The target was the type III secretion system negative regulator GrlR from an unclassified Bosea, or possibly one domain of it: MSVQAGTYRASFMTPLGAGTGVIVIQEGKARGGDSAMMYVGTYEEDDSSISAILTVTRHSNTPGIQSVFGVDNITAQFRGQVNGSLIELRGSSPQAPGIEMRATLTRLAD

The starting design was a minibinder of 91 residues: DDDDLAEYSDERLIKAVFRYKEIFLRLIDELKNGNEENPEAIKERIIYLYRLIKRIIRYLLRRGSVDEEDVRKLLEIEKDIDREYREAIGQ

Computed backbone of the complex, before any changes:
């Protein structure tokens, strides 16, 4: 079951907080963001499994908005499962020891 | 288990302890000021960070490679967060 290309709502959380963003997935590339952070990366799929590497970089210095990893400008690794228009992921980052993210991507558009 | 910490350098783990302490203290202040967020969610974050900071400090001290100045800073952080945690969460 291959990942569908398109625009996804990303709902993500760590023990430090939660957030929502938008990410476009196509041809092994992922691009997106939210009100403070930009996401850029790649993904690979194998059957229903998916793995990804994203860089997360602050694009706006809005006071009071913090990364759910607690650190700006990080690299995060994700693994998870693809089920049609839904992708469920778990992620971590070398810049944020001991913090795991859970993310759900829901396809909104092509 | 501390397997997830073994791949990190002392410097990376120490930096994480300082950063997590800052977040921990900010959450303590938010809980005391009775902000409009869900106080149970704030408490859960405080508990998680408390346990994580202590786990990293204990791991670093057991590793035995951290210099004396940083050991002193880590022990001071542990003392500070123990006090704040006891006052805010009650144990």
């Amino acid at each position: 079951m291959s990942v569908q290309a398109g625009t996804y709502r990303a709902s993500f959380m760590t023990p430090l907080g939660a957030g929502t963003g938008v990410i476009v997935i196509q041809e092994g590339k992922a691009r997106g963001g939210d009100s403070a952070m930009m996401y850029v990366g790649t993904y690979e799929e194998d059957d229903s499994s998916i793995s990804a590497i994203l860089t997360v970089t602050r694009h706006s210095n809005t006071p009071g908005i913090q990364s759910v990893f607690g650190v700006d400008n990080i690299t995060a690794q994700f693994r998870g499962q693809v089920n049609g228009s839904l992708i469920e992921l778990r992620g971590s980052s070398p810049q944020a020891p001991g913090i795991e993210m859970r993310a759900t991507l829901t396809r909104l558009a092509d | 288990d501390d397997d997830d910490l073994a791949e990190y350098s002392d410097e990376r783990l120490i930096k994480a302890v300082f950063r997590y302490k800052e977040i921990f203290l900010r959450l303590i202040d938010e809980l005391k000021n009775g902000n409009e967020e869900n106080p149970e969610a704030i408490k859960e974050r405080i508990i998680y960070l408390y346990r994580l900071i202590k786990r990293i400090i204990r791991y670093l001290l057991r590793r035995g490679s951290v210099d004396e100045e940083d050991v002193r800073k880590l022990l001071e952080i542990e003392k500070d967060i123990d006090r704040e945690y006891r006052e805010a969460i009650g144990q």

The site lay on target loops containing Pro15 and Leu16, Gly70 and Val71, and the stretch from Ser93 to Ile99. The binder met these with its first two helices and with Tyr8, in the loop preceding them. All structures and outcomes were computational predictions, and none was confirmed by experiment. Each candidate was made from, and compared with, the best design up to that point, termed the baseline.

The first candidate carried Tyr48Phe, in the binder's second helix, and ranked better than the starting design. Tyrosine had rested against target Pro15 and formed a hydrogen bond to the Gly98 backbone. Phenylalanine gave up that bond but contacted target Pro15, Leu16 and Ile99, while binder Leu52 also reached Ile99. These nonpolar surroundings probably suited a ring without a hydroxyl, and the edit entered the baseline.

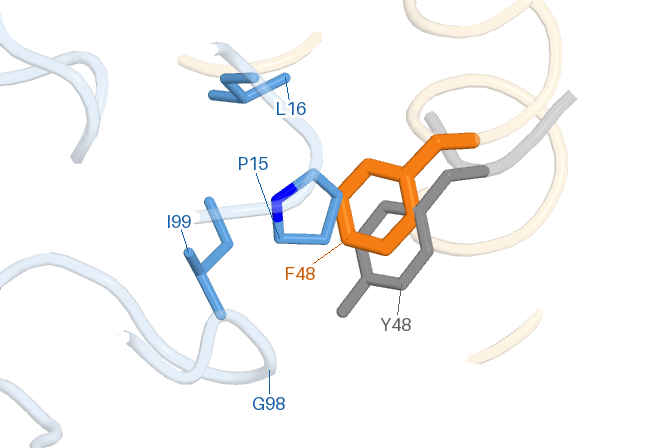
Tyr48Phe is shown with the old side chain in gray, the new one in orange, and target Pro15, Leu16, Gly98 and Ile99 in blue. Each close-up shows one of several predicted models, with close polar atoms joined by dashes; only those that persist from model to model count as bonds in the text.

With Arg26Lys in the first helix and Leu49Tyr in the second, the modelled interface deteriorated sharply. Lysine did not maintain the arginine's hydrogen bond to target Gln66. Tyrosine still touched target Leu16, but the binder shifted, parting its Ile23 from target Gly70 and its Arg45 from packing against Leu16. Either the shorter basic side chain or the bulkier ring could have been responsible.

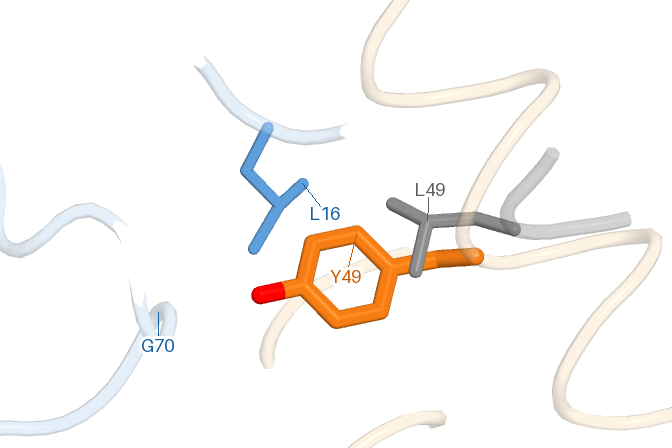
Leu49Tyr is shown beside target Leu16 and Gly70.

Tyr20Thr, in the first helix, combined with Phe48Ile was predicted to bind far worse. In the baseline, binder Tyr20 lay against target Ala96, Pro97 and Ile99 and formed hydrogen bonds to the backbone of Ala96 and Pro97. The candidate could not be placed reliably, so its contacts were unknown. Short, branched side chains presumably could not fill the space left by the two rings.

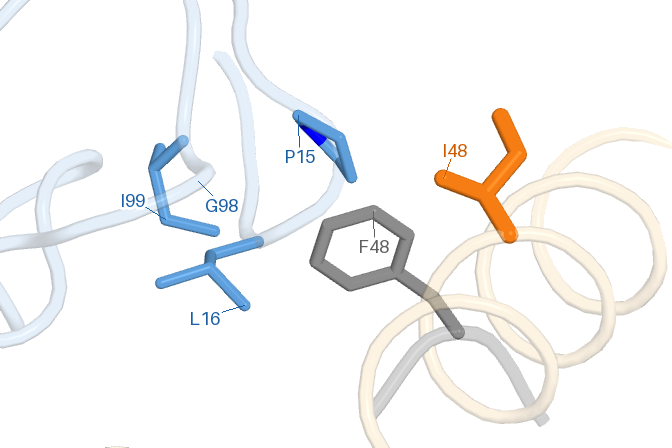
Phe48Ile appears with target Pro15, Leu16, Gly98 and Ile99.

Tyr20Arg alone also ranked far worse and yielded no dependable binding geometry. Arginine can donate hydrogen bonds, but its flexible, charged side chain was probably a poor substitute for a ring that both covered nonpolar target residues and held a hydroxyl near their backbone.

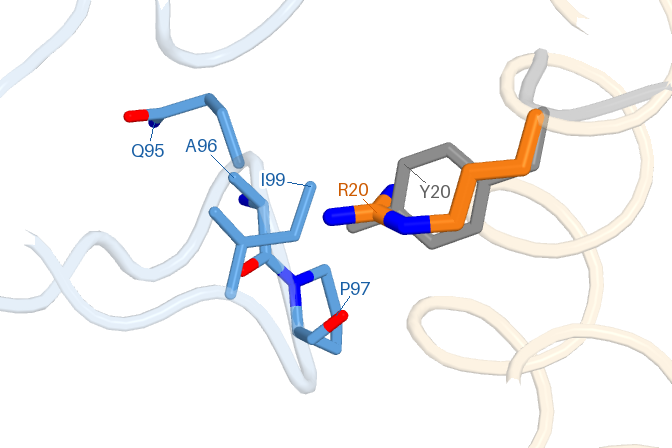
Tyr20Arg is laid onto the earlier design's pose, near target Gln95, Ala96, Pro97 and Ile99.

The candidate with Arg45Gln and Phe48Leu, both in the second helix, underperformed in silico. Glutamine preserved the arginine's hydrogen bond to the backbone of target Leu16 but not its packing against that residue. Leucine reached only target Pro15, losing Leu16 and Ile99. Binder Tyr20 and Ile23 picked up contact with Leu16 while leaving target Ala96 and Gly70, respectively, an exchange that apparently did not compensate.

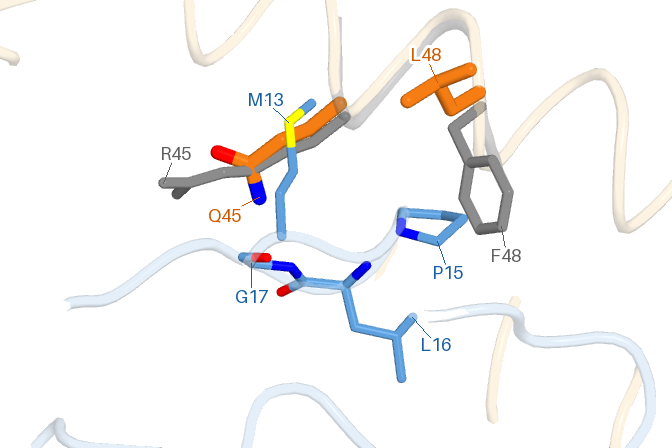
Arg45Gln and Phe48Leu are drawn with target Met13, Pro15, Leu16 and Gly17, the old binder laid onto the new pose.

Pairing Tyr8Leu in the opening loop with Ala16Arg in the first helix was computed to be highly unfavorable. Leucine stayed against target Pro97 but lost the tyrosine's contact with Pro94 and its hydrogen bond to the Ser93 backbone. Whereas alanine had sat against Pro97, arginine extended to target Val71 and the Gln95 backbone. Binder Asp4 and Leu5 gained contacts, but Leu13 left Pro97, and Tyr20 lost both its bond to that residue and its packing against Ala96. The long arginine may have disturbed the close fit around this target loop, although its effect was not isolated.

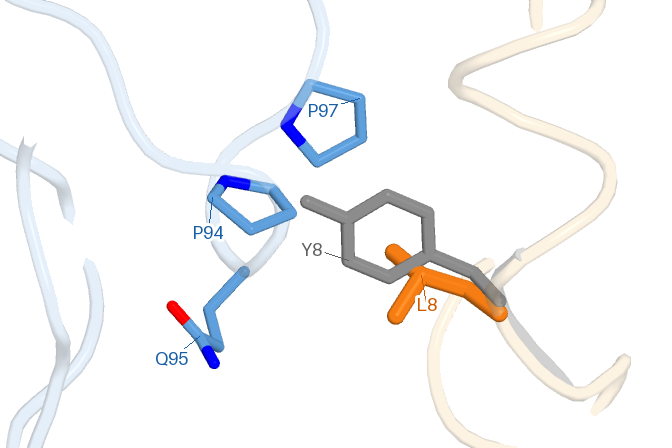
Tyr8Leu is shown near target Pro94, Gln95 and Pro97, with the old binder superimposed on the new pose.

Arg26Met with Phe48Ser ranked worse than the baseline. Methionine could not replace the hydrogen bond to target Gln66, and serine touched only target Pro15. Binder Tyr20 and Ile23 again met Leu16 at the expense of Ala96 and Gly70. The resemblance to the Phe48Leu candidate suggested that the interface rearranged when position 48 no longer covered its nonpolar patch.

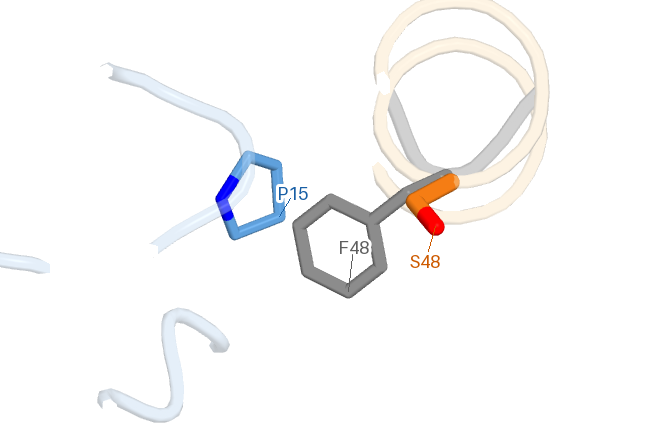
Phe48Ser is shown next to target Pro15, with the old binder laid onto the new pose.

Leu5Met, in the opening loop, together with Leu49Arg greatly underperformed in silico. No trustworthy arrangement of the complex emerged. Binder Leu5 had only grazed target Pro97 and Gly98, whereas Leu49 had rested on target Leu16, so a charge introduced against that hydrophobic side chain seemed the likelier cause.

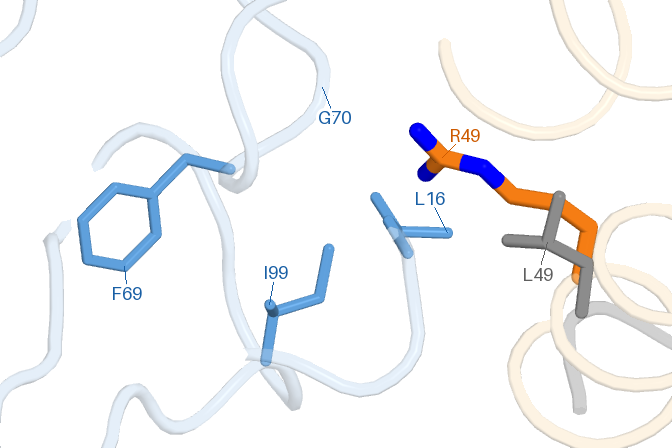
Leu49Arg appears among target Leu16, Phe69, Gly70 and Ile99.

A candidate bearing Leu5Ile and the second-helix edit Leu52Arg was predicted to bind much worse, and its placement was likewise uncertain. Binder Leu52 had lain against target Gly98 and Ile99, where a long, charged side chain would plausibly fit poorly. The more conservative edit at position 5 could not be excluded as a contributor.

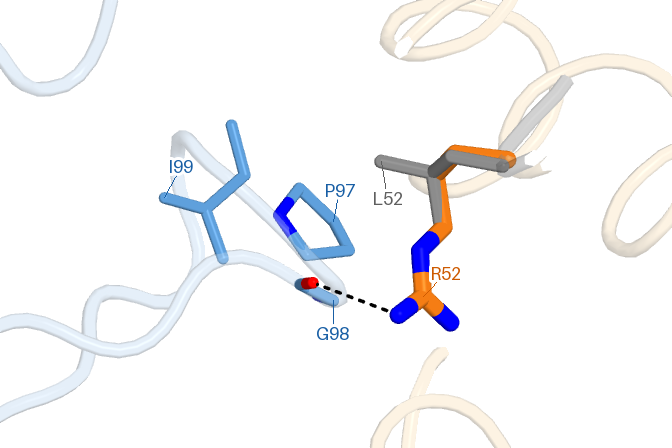
Leu52Arg is drawn with target Pro97, Gly98 and Ile99.

With Arg19Asn in the first helix and Arg45Lys in the second, the modelled interface improved. Asparagine formed a hydrogen bond to the backbone of target Gly70, as arginine had in the baseline, and lysine retained both the packing and the backbone bond at target Leu16. These unchanged contacts did not explain the gain. Both edits were carried forward.

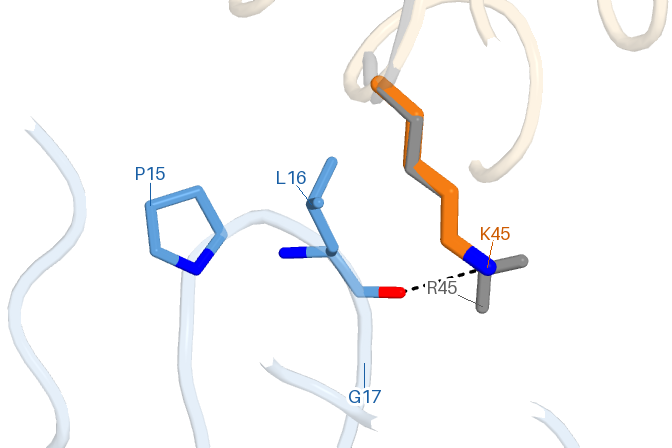
Arg45Lys is shown alongside target Pro15, Leu16 and Gly17.

Glu22Gly, in the first helix, was computed to be roughly neutral. Neither residue engaged the target consistently, and glycine's usual cost to helix stability was not evident in the outcome. The baseline kept its glutamate.

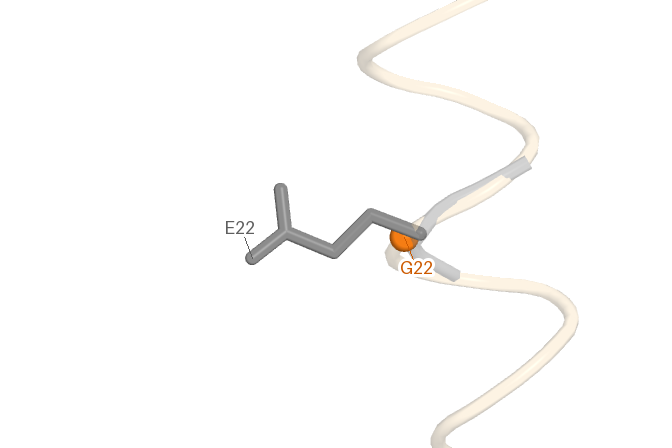
Glu22Gly is shown with no target residue close enough to be drawn.

The first-helix edits Asn19Asp and Ile23Ala together ranked worse. Aspartate touched target Val71 but lost the bond to the Gly70 backbone, perhaps because it lacks the hydrogen bond donor that asparagine and arginine share. Alanine scarcely reached Gly70, which isoleucine had covered, and binder Lys45 lost its bond to the backbone of target Leu16.

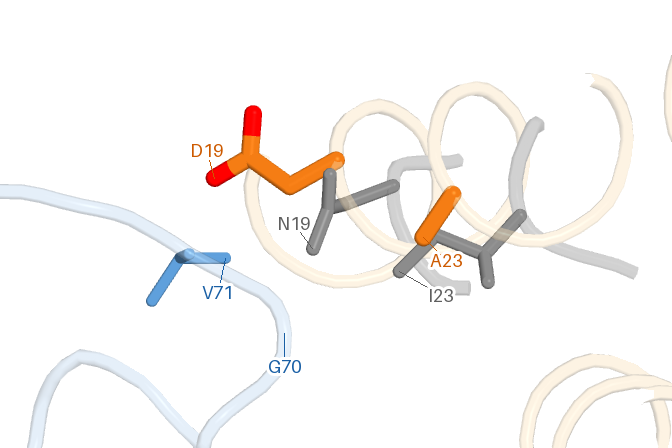
Asn19Asp and Ile23Ala appear beside target Gly70 and Val71.

Leu52Ser on its own was computed to be strongly unfavorable. Leucine had lain against target Gly98, whereas serine made no lasting contact, and the bond from binder Tyr8 to target Ser93 also disappeared. Because glycine has no side chain, the binder probably had to supply the nonpolar bulk needed to close this part of the interface.

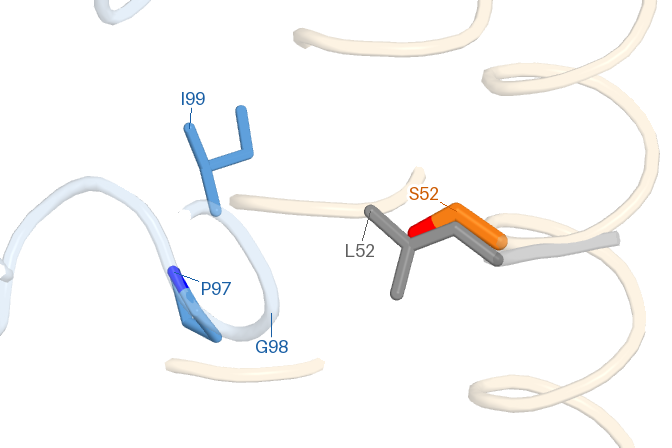
Leu52Ser is shown with target Pro97, Gly98 and Ile99.

The candidate combining Arg12Asn in the first helix with Tyr59Val in the second outperformed the baseline in silico. Asparagine gave up the arginine's hydrogen bond to the backbone of target Pro94 and only brushed Pro94 and Pro97. Position 59 had no stable target contact before or after. Binder Leu5 settled against Pro97, while Tyr8 lost its bond to Ser93. These changes offered no clear explanation, and neither edit could be credited alone. Both joined the baseline.

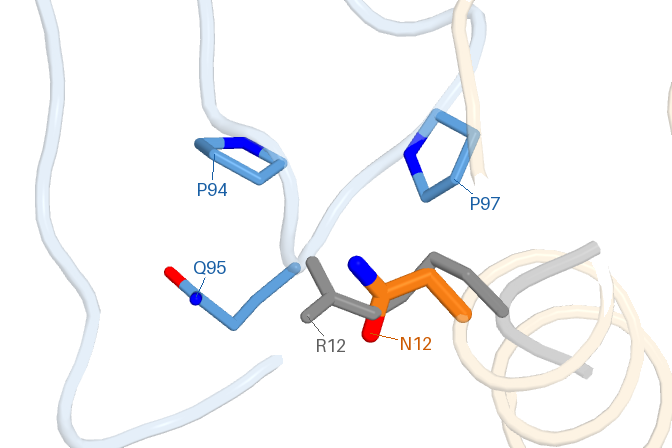
Arg12Asn is drawn near target Pro94, Gln95 and Pro97.

After Asn19Ser and Tyr20Trp, the modelled interface deteriorated severely. Serine lost the hydrogen bond to target Gly70. Tryptophan spread across target Gly70, Val71, Ala96, Pro97 and Ile99, bonding to the backbone of Phe69 instead of Pro97. The broader contact apparently did not make up for the original backbone bonds, or the larger ring fitted less comfortably.

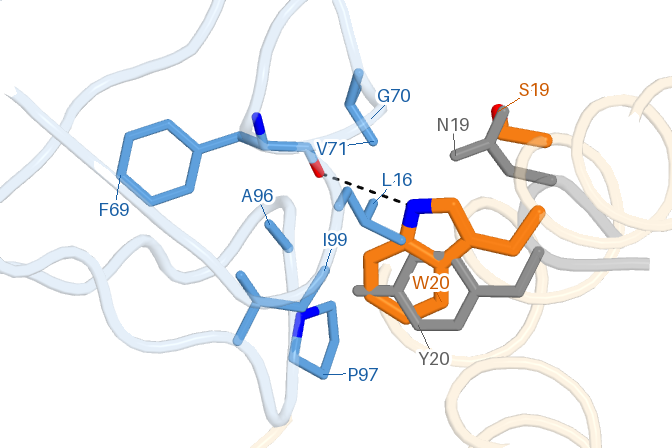
Tyr20Trp and Asn19Ser are shown with target Leu16, Phe69, Gly70, Val71, Ala96, Pro97 and Ile99.

Asn12Gln with Arg86Lys, in the third helix, ranked about level with the baseline and was not retained. Glutamine skimmed target Pro94 and Pro97 just as asparagine had, and neither residue at position 86 held a target contact. This was consistent with conservative edits at or beyond the edge of the interface.

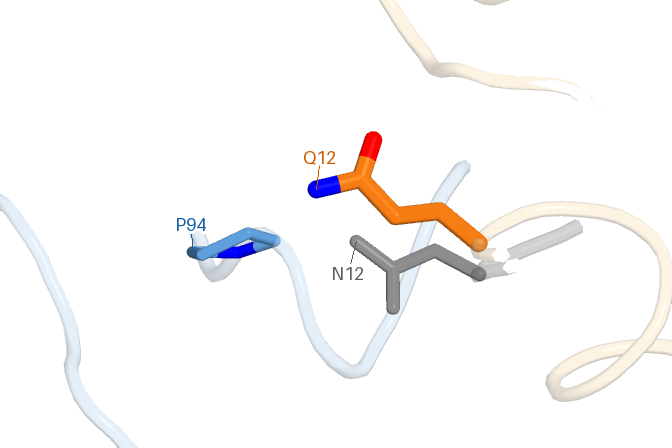
Asn12Gln appears next to target Pro94.

Asn12Tyr together with Ile56Tyr, in the second helix, was predicted to bind far worse. Both positions had made only glancing contact, but Tyr12 now leaned on target Pro94, and Tyr56 lay against Pro97 and bonded to its backbone. Binder Tyr20 switched its hydrogen bond from Pro97 to target Phe69, and Leu52 moved from target Gly98 to Ile99. One or both added rings may have displaced interactions worth more than those they created.

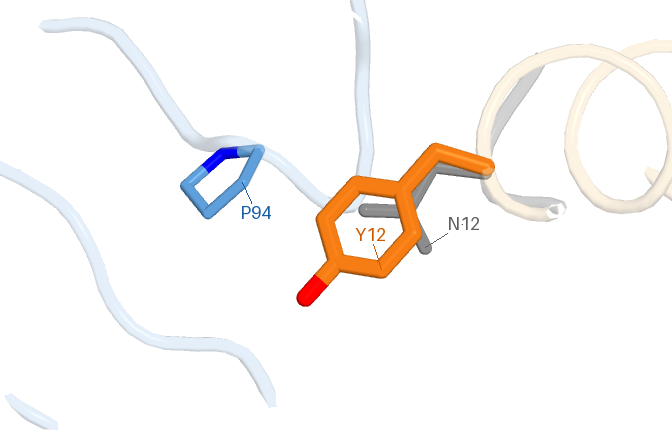
Asn12Tyr is shown beside target Pro94.

The best design overall was therefore the baseline carrying Arg12Asn, Arg19Asn, Arg45Lys, Tyr48Phe and Tyr59Val. It ranked far better than the starting design, and its interface was predicted with confidence. Its sequence was: DDDDLAEYSDENLIKAVFNYKEIFLRLIDELKNGNEENPEAIKEKIIFLYRLIKRIIRVLLRRGSVDEEDVRKLLEIEKDIDREYREAIGQ

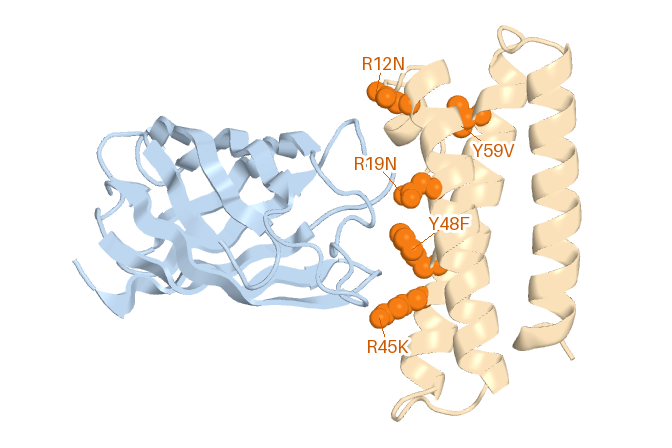
The whole final complex is shown with the target in pale blue, the binder in pale orange, and side chains that differ from the start as orange spheres.

Taken together, the predictions favored a binder that fitted nonpolar side chains closely against the target's loops and directed hydrogen bonds mainly to their backbone. The clearest evidence came from single edits at binder positions 20, 48 and 52. Tyrosine at 20 covered target Ala96 and Ile99 while bonding to Pro97, phenylalanine at 48 spanned Pro15, Leu16 and Ile99, and leucine at 52 lay over Gly98.

Other preferences were less certain because they rested on paired edits or contacts alone. Binder Leu5, Tyr8, Leu13 and the small Ala16 gathered around target Pro97, while binder Ile23 and Leu49 supplied aliphatic surfaces for target Gly70 and Leu16. Hydrogen bond donors were favored at binder positions 19, 26 and 45, where asparagine, arginine and lysine engaged target Gly70, Gln66 and Leu16, respectively. Position 12 accepted either asparagine or glutamine.

The predictions disfavored candidates that put arginine at the packing positions 16, 20, 49 or 52, shrank the side chains at 20, 23, 48 or 52, or introduced larger rings at 12, 20, 49 or 56. Added contacts brought no predicted benefit in candidates where binder Tyr20 lost its hydrogen bond to target Pro97.